Mutating a minibinder against a bacterial DNA alkylation repair protein

The target is a bacterial DNA alkylation repair protein.

Target sequence: MSPARDGKEAEVAETTLTGTTVAEVMAELAELEDPKIRRVNEKHGDDHGVNLSKLRALAKRLKTQQELACRLWETGDTAARLLAILICRPKAFGRDQLDAMLREARSPKVHDWLVNYVVKKSPHAEDLRQTWSADQDPVVASAGWALTTERVAKKPEGLDLAGLLDVIEAQMKDAPDRLQWAMNHCLAQIGIEHAEHRARALDIGERLQVLKDYPTSPGCTSPFAPTWITEMVRRQGDR

Starting binder: MVEEKLKEFKKKIKEIFEKYGNPASRIQKRFQLFKIYDKLNEEERKEFKELVKEKIYEEGEDDLIYKQL

Predicted complex (target, then binder):
Amino acid sequence: MSPARDGKEAEVAETTLTGTTVAEVMAELAELEDPKIRRVNEKHGDDHGVNLSKLRALAKRLKTQQELACRLWETGDTAARLLAILICRPKAFGRDQLDAMLREARSPKVHDWLVNYVVKKSPHAEDLRQTWSADQDPVVASAGWALTTERVAKKPEGLDLAGLLDVIEAQMKDAPDRLQWAMNHCLAQIGIEHAEHRARALDIGERLQVLKDYPTSPGCTSPFAPTWITEMVRRQGDR
Amino acid sequence: MVEEKLKEFKKKIKEIFEKYGNPASRIQKRFQLFKIYDKLNEEERKEFKELVKEKIYEEGEDDLIYKQL
């Protein structure tokens, strides 16, 4: 009993495939913390201090690990959530899980990475795009509008562009900043990519004046949609 | 492509992404990249475009800039 049983238990424990634990990853993230980086990020509303190149090197070593990604997300730590996004399997998340994650994403960078790296690759992207665009929370709605702009640029088939312009015309002027910027981007993309809607997109931008006063460096163009549309169309014609 | 030229491209791209990180300034970033790209020869454009793609991935941004180059 003693020798054979002890030997088998020790051998099984030692030969069991060991995966990286949440605690080990959090310790590595703490070692990567840089106070200079944190101070810079905090000025932009992001509460983390890990150099993104080092974070990506860690993600590359860990490879895809969906269960670890979920555990890292559950910690609530911004760097851990960025890492979770890098090592997750985007198509493995359910619709309600993605919705909850977006609403939990308080850091602007986590929000943007979740949309760009995970939601855009999900089979639930279109359902969430439609649901989020009409959400009462302007941060959630901004994600829906970001996904809409993606479609305007890359996959406009079946998209009601005139209806999008109706909503922008009615709501953009009074929208909170985050949502307003997302709607303005969509307005500009419609005017840039869809000549049949360009005149209307320009007219809406001229009447609403959204971002007309945004600071613009010499040699740059403005995010003001009429200027943006006009400069992009000119460049496209020059090509 | 000369290694010094690629190093210069990487530096310029990094500076542009750091300067124009606000969502509302995203178009300013695009036009700064266009100003460089439009002056490059075909070989340099290919390399510059790949470096921009790498930076977009590093920052976790949408890739509309890459599509428009």

Every structure and binding outcome here comes from computation, not measurement.

We begin with p.Ile27Phe/p.Phe31Ile, in the binder's second helix. Ile27 rests on the target's Pro223 and Trp228, and Phe31 on its Thr221, Glu231 and Met232. Predicted binding is greatly enhanced. The pose shifts: Phe27 keeps both partners and adds the target's Trp181, Tyr214, Thr221 and Ser222, while Ile31 lies against its Tyr214, Thr216 and Cys220. A ring probably fills this aromatic pocket better, though the mutations cannot be credited separately. This variant becomes the running best.

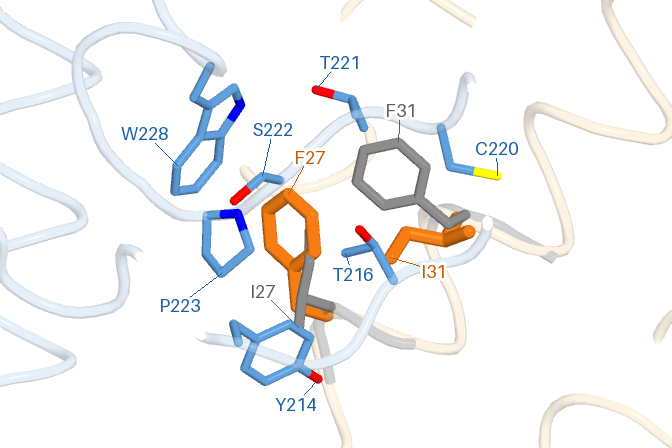
p.Ile27Phe/p.Phe31Ile near target Tyr214, Cys220 and Trp228, with old side chains gray, new ones orange and target residues blue. These views use one predicted model apiece and draw its polar contacts as dashes; the text counts only contacts that most of the models share.

In p.Arg30Glu/p.Glu61Asp, binder Arg30 starts against target Met232, and Glu61, in the binder's tail, grazes target Asn116. Binding is expected to go down sharply. Glu30 finds no stable partner, Asp61 still only grazes, and binder Ile65 leaves target Trp228. Losing arginine's long reach may be the cost.

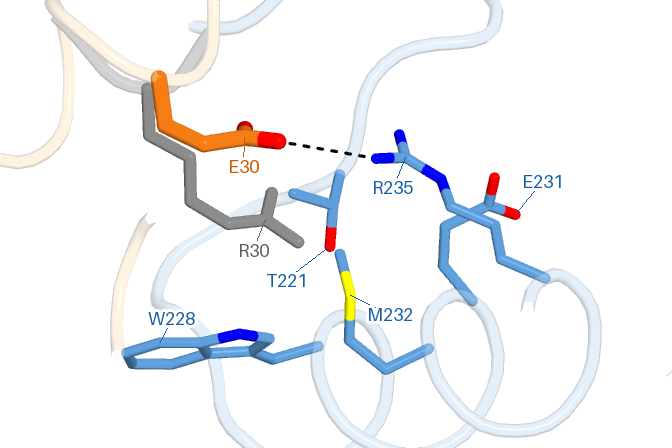
p.Arg30Glu near target Trp228, Met232 and Arg235.

Next, p.Gln28Asp/p.Leu64Phe replaces a glutamine hydrogen-bonded to target Tyr214 and the Pro215 backbone, and a tail leucine touching target Thr149 and Ala153. The modelled hold loosens greatly. Asp28 bonds to Tyr214 but misses Pro215, and Phe64 adds target His185. Salt bridges from binder Asp38 and Asp63 to target Arg235 and Lys154 disappear, suggesting a disturbance beyond the mutated sites.

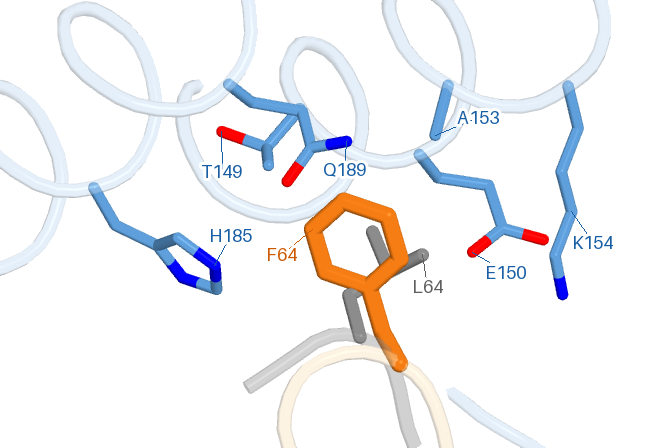
p.Leu64Phe near target Thr149, Ala153 and His185.

With p.Ile31Pro/p.Glu59Ser we change Ile31, lying on the target loop around Cys220, and third-helix Glu59, which forms a salt bridge with target Lys109 and backbone hydrogen bonds to it and Trp113. This is a large predicted loss, leaving no reliable pose. Proline may distort the helix, and serine cannot make the salt bridge.

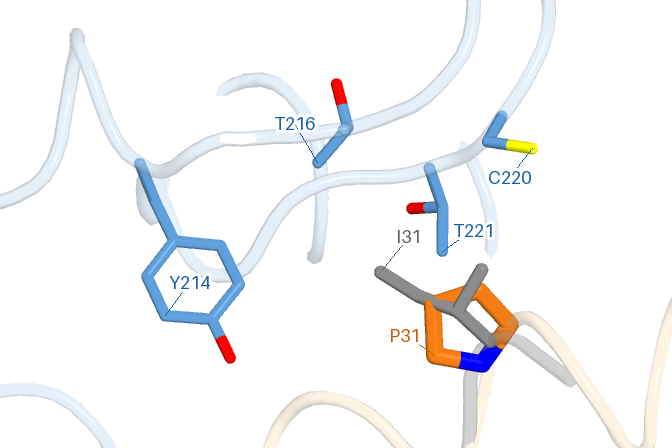
p.Ile31Pro overlaid on the earlier pose, near target Tyr214, Thr216 and Cys220.

Variant p.Gly21Pro/p.Gly60Phe replaces two binder loop glycines: Gly21 brushes target His44, and Gly60 bonds through its backbone to target Asn116. It is computed to lower affinity greatly, and its placement is uncertain. Either turn may need glycine's flexibility.

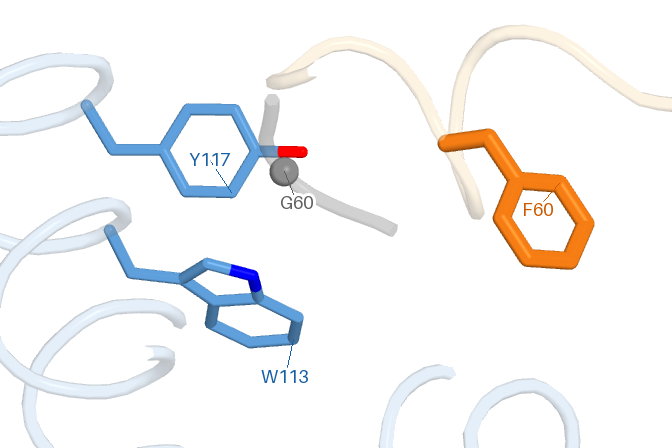
p.Gly60Phe overlaid on the earlier pose, near target Trp113 and Tyr117.

In p.Phe27His/p.Gln68Thr, the old residues are the pocket phenylalanine and a tail glutamine resting on target Met232. The complex is predicted to bind far less tightly than the running best, with no dependable pose. Histidine may be too polar for the pocket, though Thr68 could contribute.

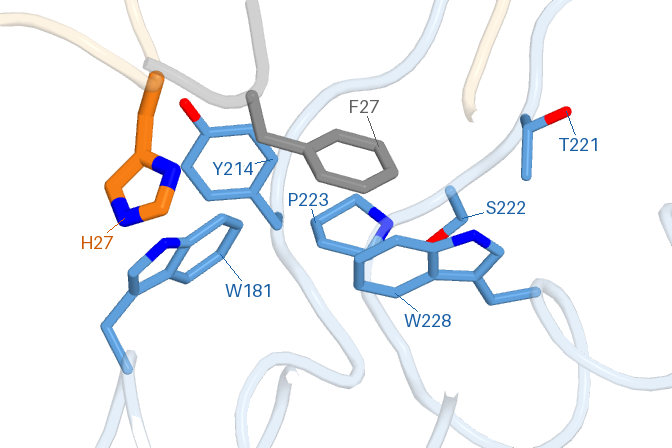
p.Phe27His among target Trp181, Tyr214, Pro223 and Trp228.

Here p.Phe27Tyr/p.Gln68Asp alters the same two binder residues, in the pocket and on target Met232. Predicted binding is essentially unaffected. Tyr27 keeps the pocket contacts and adds hydrogen bonds to target Thr221 and the Ser222 backbone, while Asp68 bonds to target Gln236. The new bonds may merely repay the cost of burying a hydroxyl. The running best stays.

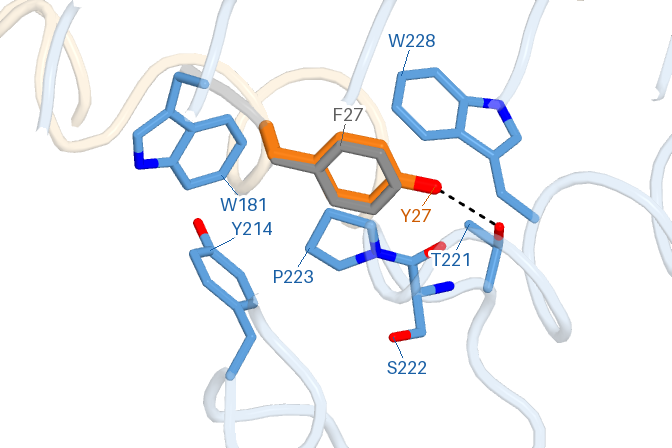
p.Phe27Tyr among target Trp181, Thr221, Ser222 and Trp228.

Now p.Phe27Tyr/p.Glu59Asp pairs that pocket mutation with shortening the glutamate that meets target Lys109. Binding is expected to drop steeply, and no convincing pose emerges. Since Tyr27 is tolerated alongside Asp68, suspicion falls on Asp59, which keeps the charge but may lack the reach.

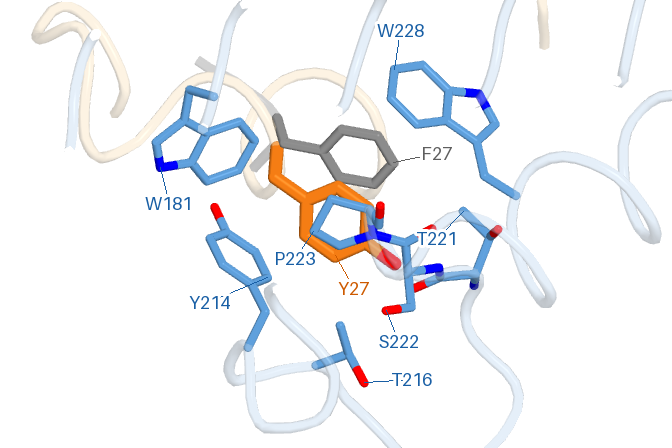
p.Phe27Tyr overlaid on the earlier pose, among target Trp181, Tyr214 and Trp228.

For p.Tyr57Phe/p.Glu61Lys, third-helix Tyr57 starts against target Arg56 and Tyr117, bonding to both through its backbone, while Glu61 skims target Asn116. The modelled grip weakens greatly, and the pose becomes unreliable. The contacts do not explain this well, though charge reversal near the target's basic residues could matter.

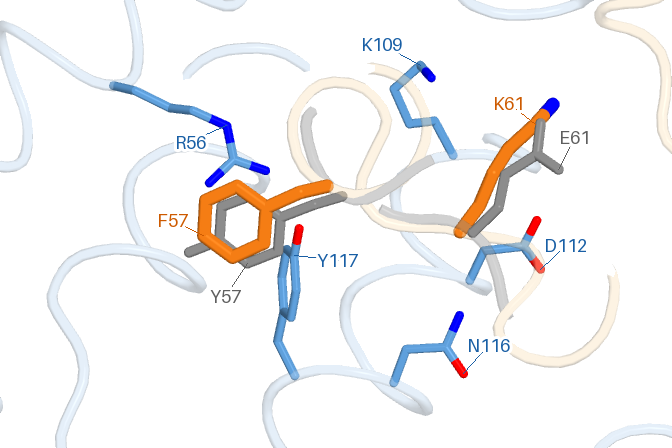
p.Tyr57Phe/p.Glu61Lys overlaid on the earlier pose, near target Arg56, Asn116 and Tyr117.

Variant p.Gln28Glu/p.Asp62Ile changes the glutamine bonded to target Tyr214 and Pro215, and a tail aspartate paired with target Lys120 but close to the like-charged Glu150. It is a predicted loss for binding. Glu28 only brushes its partners, and Ile62 trades the salt bridge for contact with target Asn116. Like aspartate, glutamate lacks an amide to donate to a backbone carbonyl, which may explain why neither keeps the Pro215 bond.

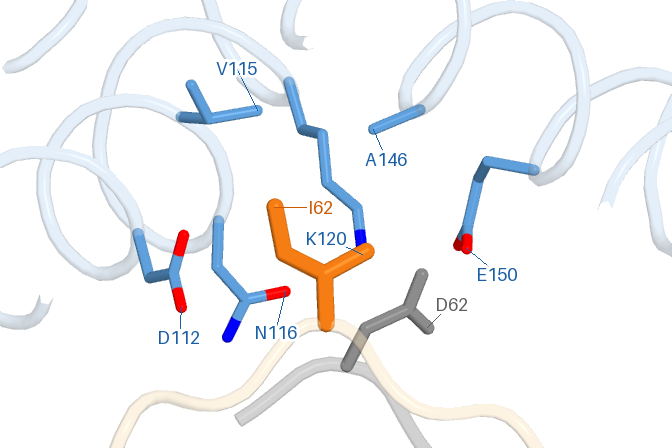
p.Asp62Ile near target Asn116, Lys120 and Glu150.

In p.Asp38Tyr/p.Gln68Glu, second-helix Asp38 begins in a salt bridge with target Arg235, and Gln68 on target Met232. The computation marks this as affinity-lowering. Tyr38 lies against Arg235 and hydrogen-bonds to it, and Glu68 touches both Met232 and Arg235. These contacts apparently cannot replace the charge pair.

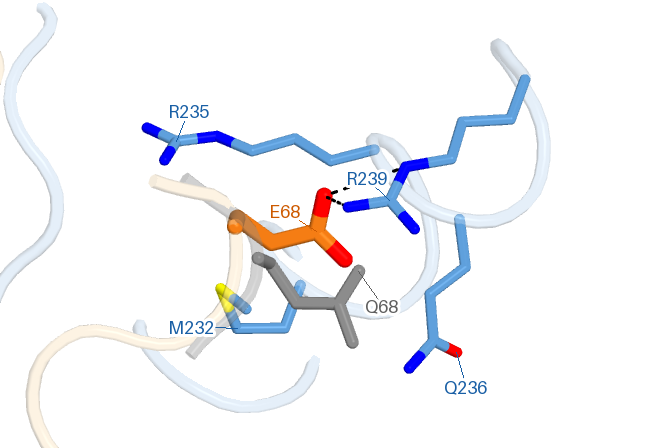
p.Gln68Glu near target Met232, Arg235 and Arg239.

With p.Asn22Gln/p.Lys35Phe we replace a loop asparagine grazing target His44 and a second-helix lysine lying on target Cys220. The complex is expected to bind much less tightly than the running best. Gln22 bonds to the target's Lys43 backbone, and Phe35 moves to its Ser217. The binder's Gln28 bond to Pro215 and Asp38 bridge to Arg235 both vanish, which may outweigh the additions.

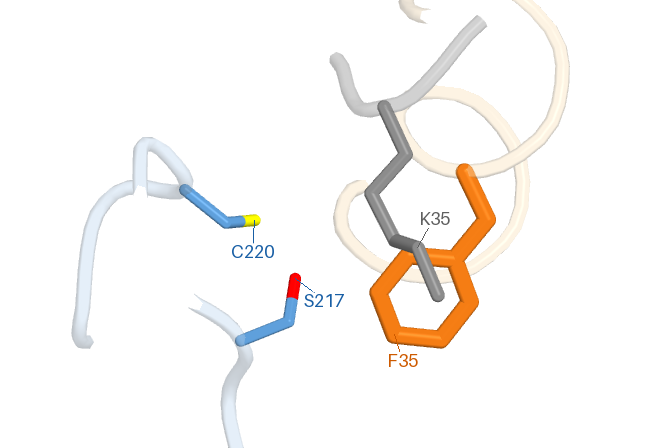
p.Lys35Phe near target Ser217 and Cys220.

Here p.Glu59Gly/p.Glu61Gln removes two binder charges, one paired with target Lys109 and one barely reaching target Asn116. Predicted binding is greatly diminished, without a trustworthy pose. Serine, aspartate and glycine at binder position 59 all accompany this result, suggesting that glutamate's length and charge both matter.

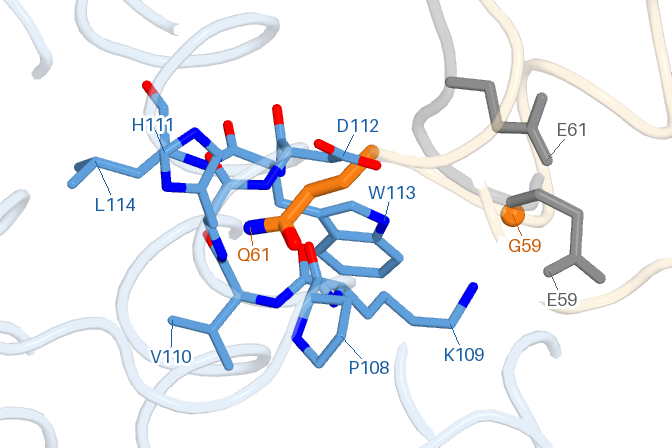
p.Glu59Gly/p.Glu61Gln overlaid on the earlier pose, near target Lys109, Asp112 and Trp113.

If p.Phe27Val/p.Leu64Asp is applied, changing the pocket ring and the leucine on target Thr149 and Ala153, binding is expected to fall a long way. No pose is well supported. Valine probably underfills the pocket, while aspartate brings a charge near target Glu150.

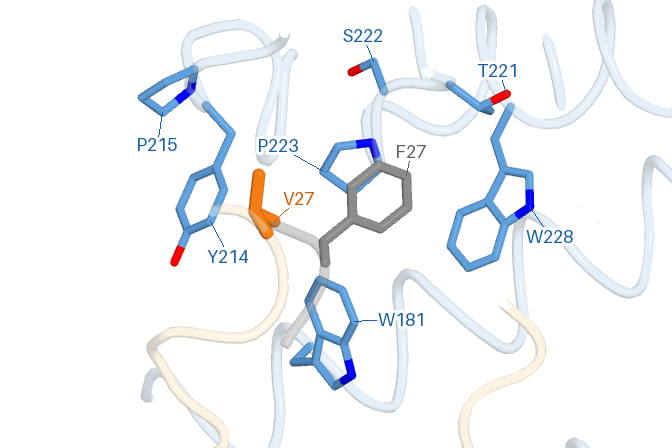
p.Phe27Val among target Trp181, Tyr214, Pro223 and Trp228.

In p.Arg26Asn/p.Phe27Lys, binder Arg26 starts in a salt bridge with target Asp112, next to Phe27 in the pocket. The modelled hold slackens drastically, leaving the placement unclear. Losing a charge pair and putting lysine among hydrophobic rings are both plausible causes.

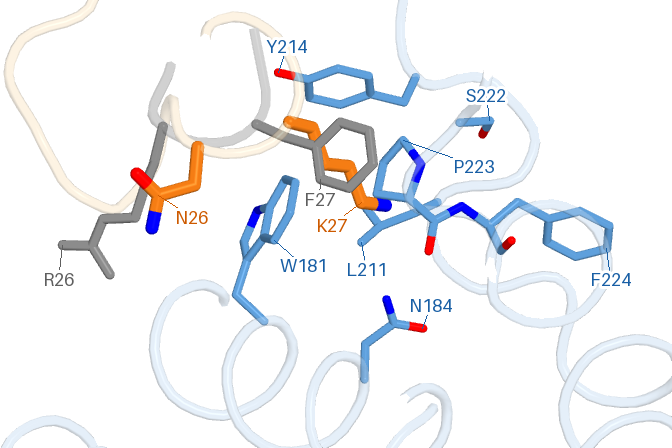
p.Arg26Asn/p.Phe27Lys overlaid on the earlier pose, near target Trp181, Tyr214 and Pro223.

Variant p.Glu61Ser/p.Leu64Tyr changes the tail residues that skim target Asn116 and rest on target Thr149 and Ala153. It is a heavy predicted loss with no credible pose. Tyrosine, like phenylalanine, may be too bulky here. Every variant at binder position 61 also fares badly, which its sparse contacts do not explain.

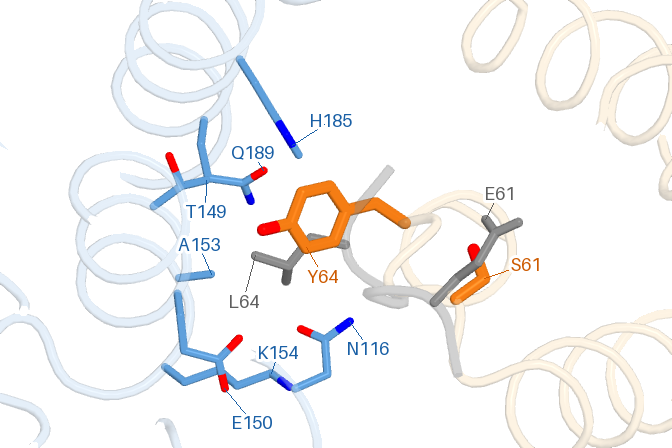
p.Glu61Ser/p.Leu64Tyr overlaid on the earlier pose, near target Asn116, Thr149 and Ala153.

In p.Lys19Glu/p.Asn22Ser, both residues lie in the loop before the binder's second helix: Lys19 has no stable partner, and Asn22 grazes target His44. The variant is computed to enhance affinity. Glu19 still has no partner, and Ser22 only brushes target Tyr214. However, binder Tyr20 gains target His44 and Lys109, and binder Pro23 moves from target Pro108 to Trp181, although Phe27 loses Tyr214. The benefit is probably indirect, through reseating the loop. This becomes the running best.

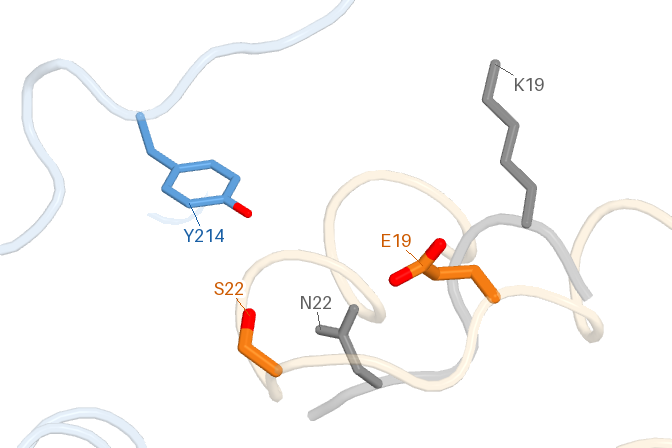
p.Lys19Glu/p.Asn22Ser near target Tyr214, with the old binder overlaid on the new pose.

The best design overall is therefore p.Lys19Glu/p.Asn22Ser/p.Ile27Phe/p.Phe31Ile, with a confidently modelled interface and far stronger predicted binding than the start.

Final binder: MVEEKLKEFKKKIKEIFEEYGSPASRFQKRIQLFKIYDKLNEEERKEFKELVKEKIYEEGEDDLIYKQL

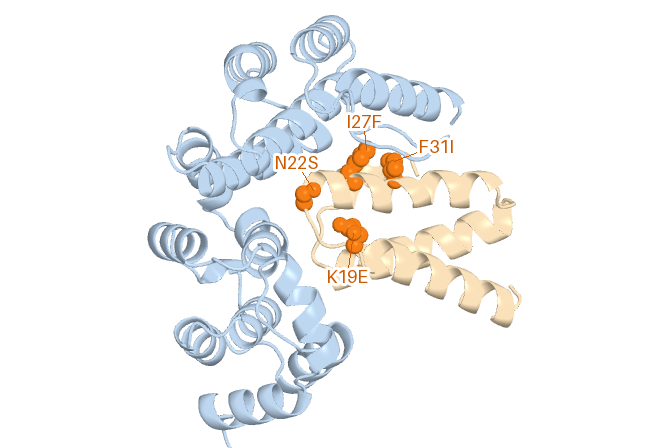
The final complex, with the target pale blue, the binder pale orange and side chains that differ from the start as orange spheres.

The predictions favor phenylalanine, or possibly tyrosine, at binder position 27, facing target Trp181, Pro223 and Trp228, with isoleucine at 31 against target Cys220. Around these they favor Gln28 for the target's Pro215 backbone, and binder Arg26, Asp38 and Glu59 for salt bridges to target Asp112, Arg235 and Lys109. The binder's tail does best with Gly60, Glu61 and a medium-sized hydrophobic residue at 64, and its earlier loop with Glu19 and Ser22. Because mutations always come in pairs, each preference is an inference. On that basis, the things to avoid are small or charged residues at 27, acids at 28 or 30, rings at 64, proline in the second helix, replacing the loop glycines, and trading salt bridges for extra packing.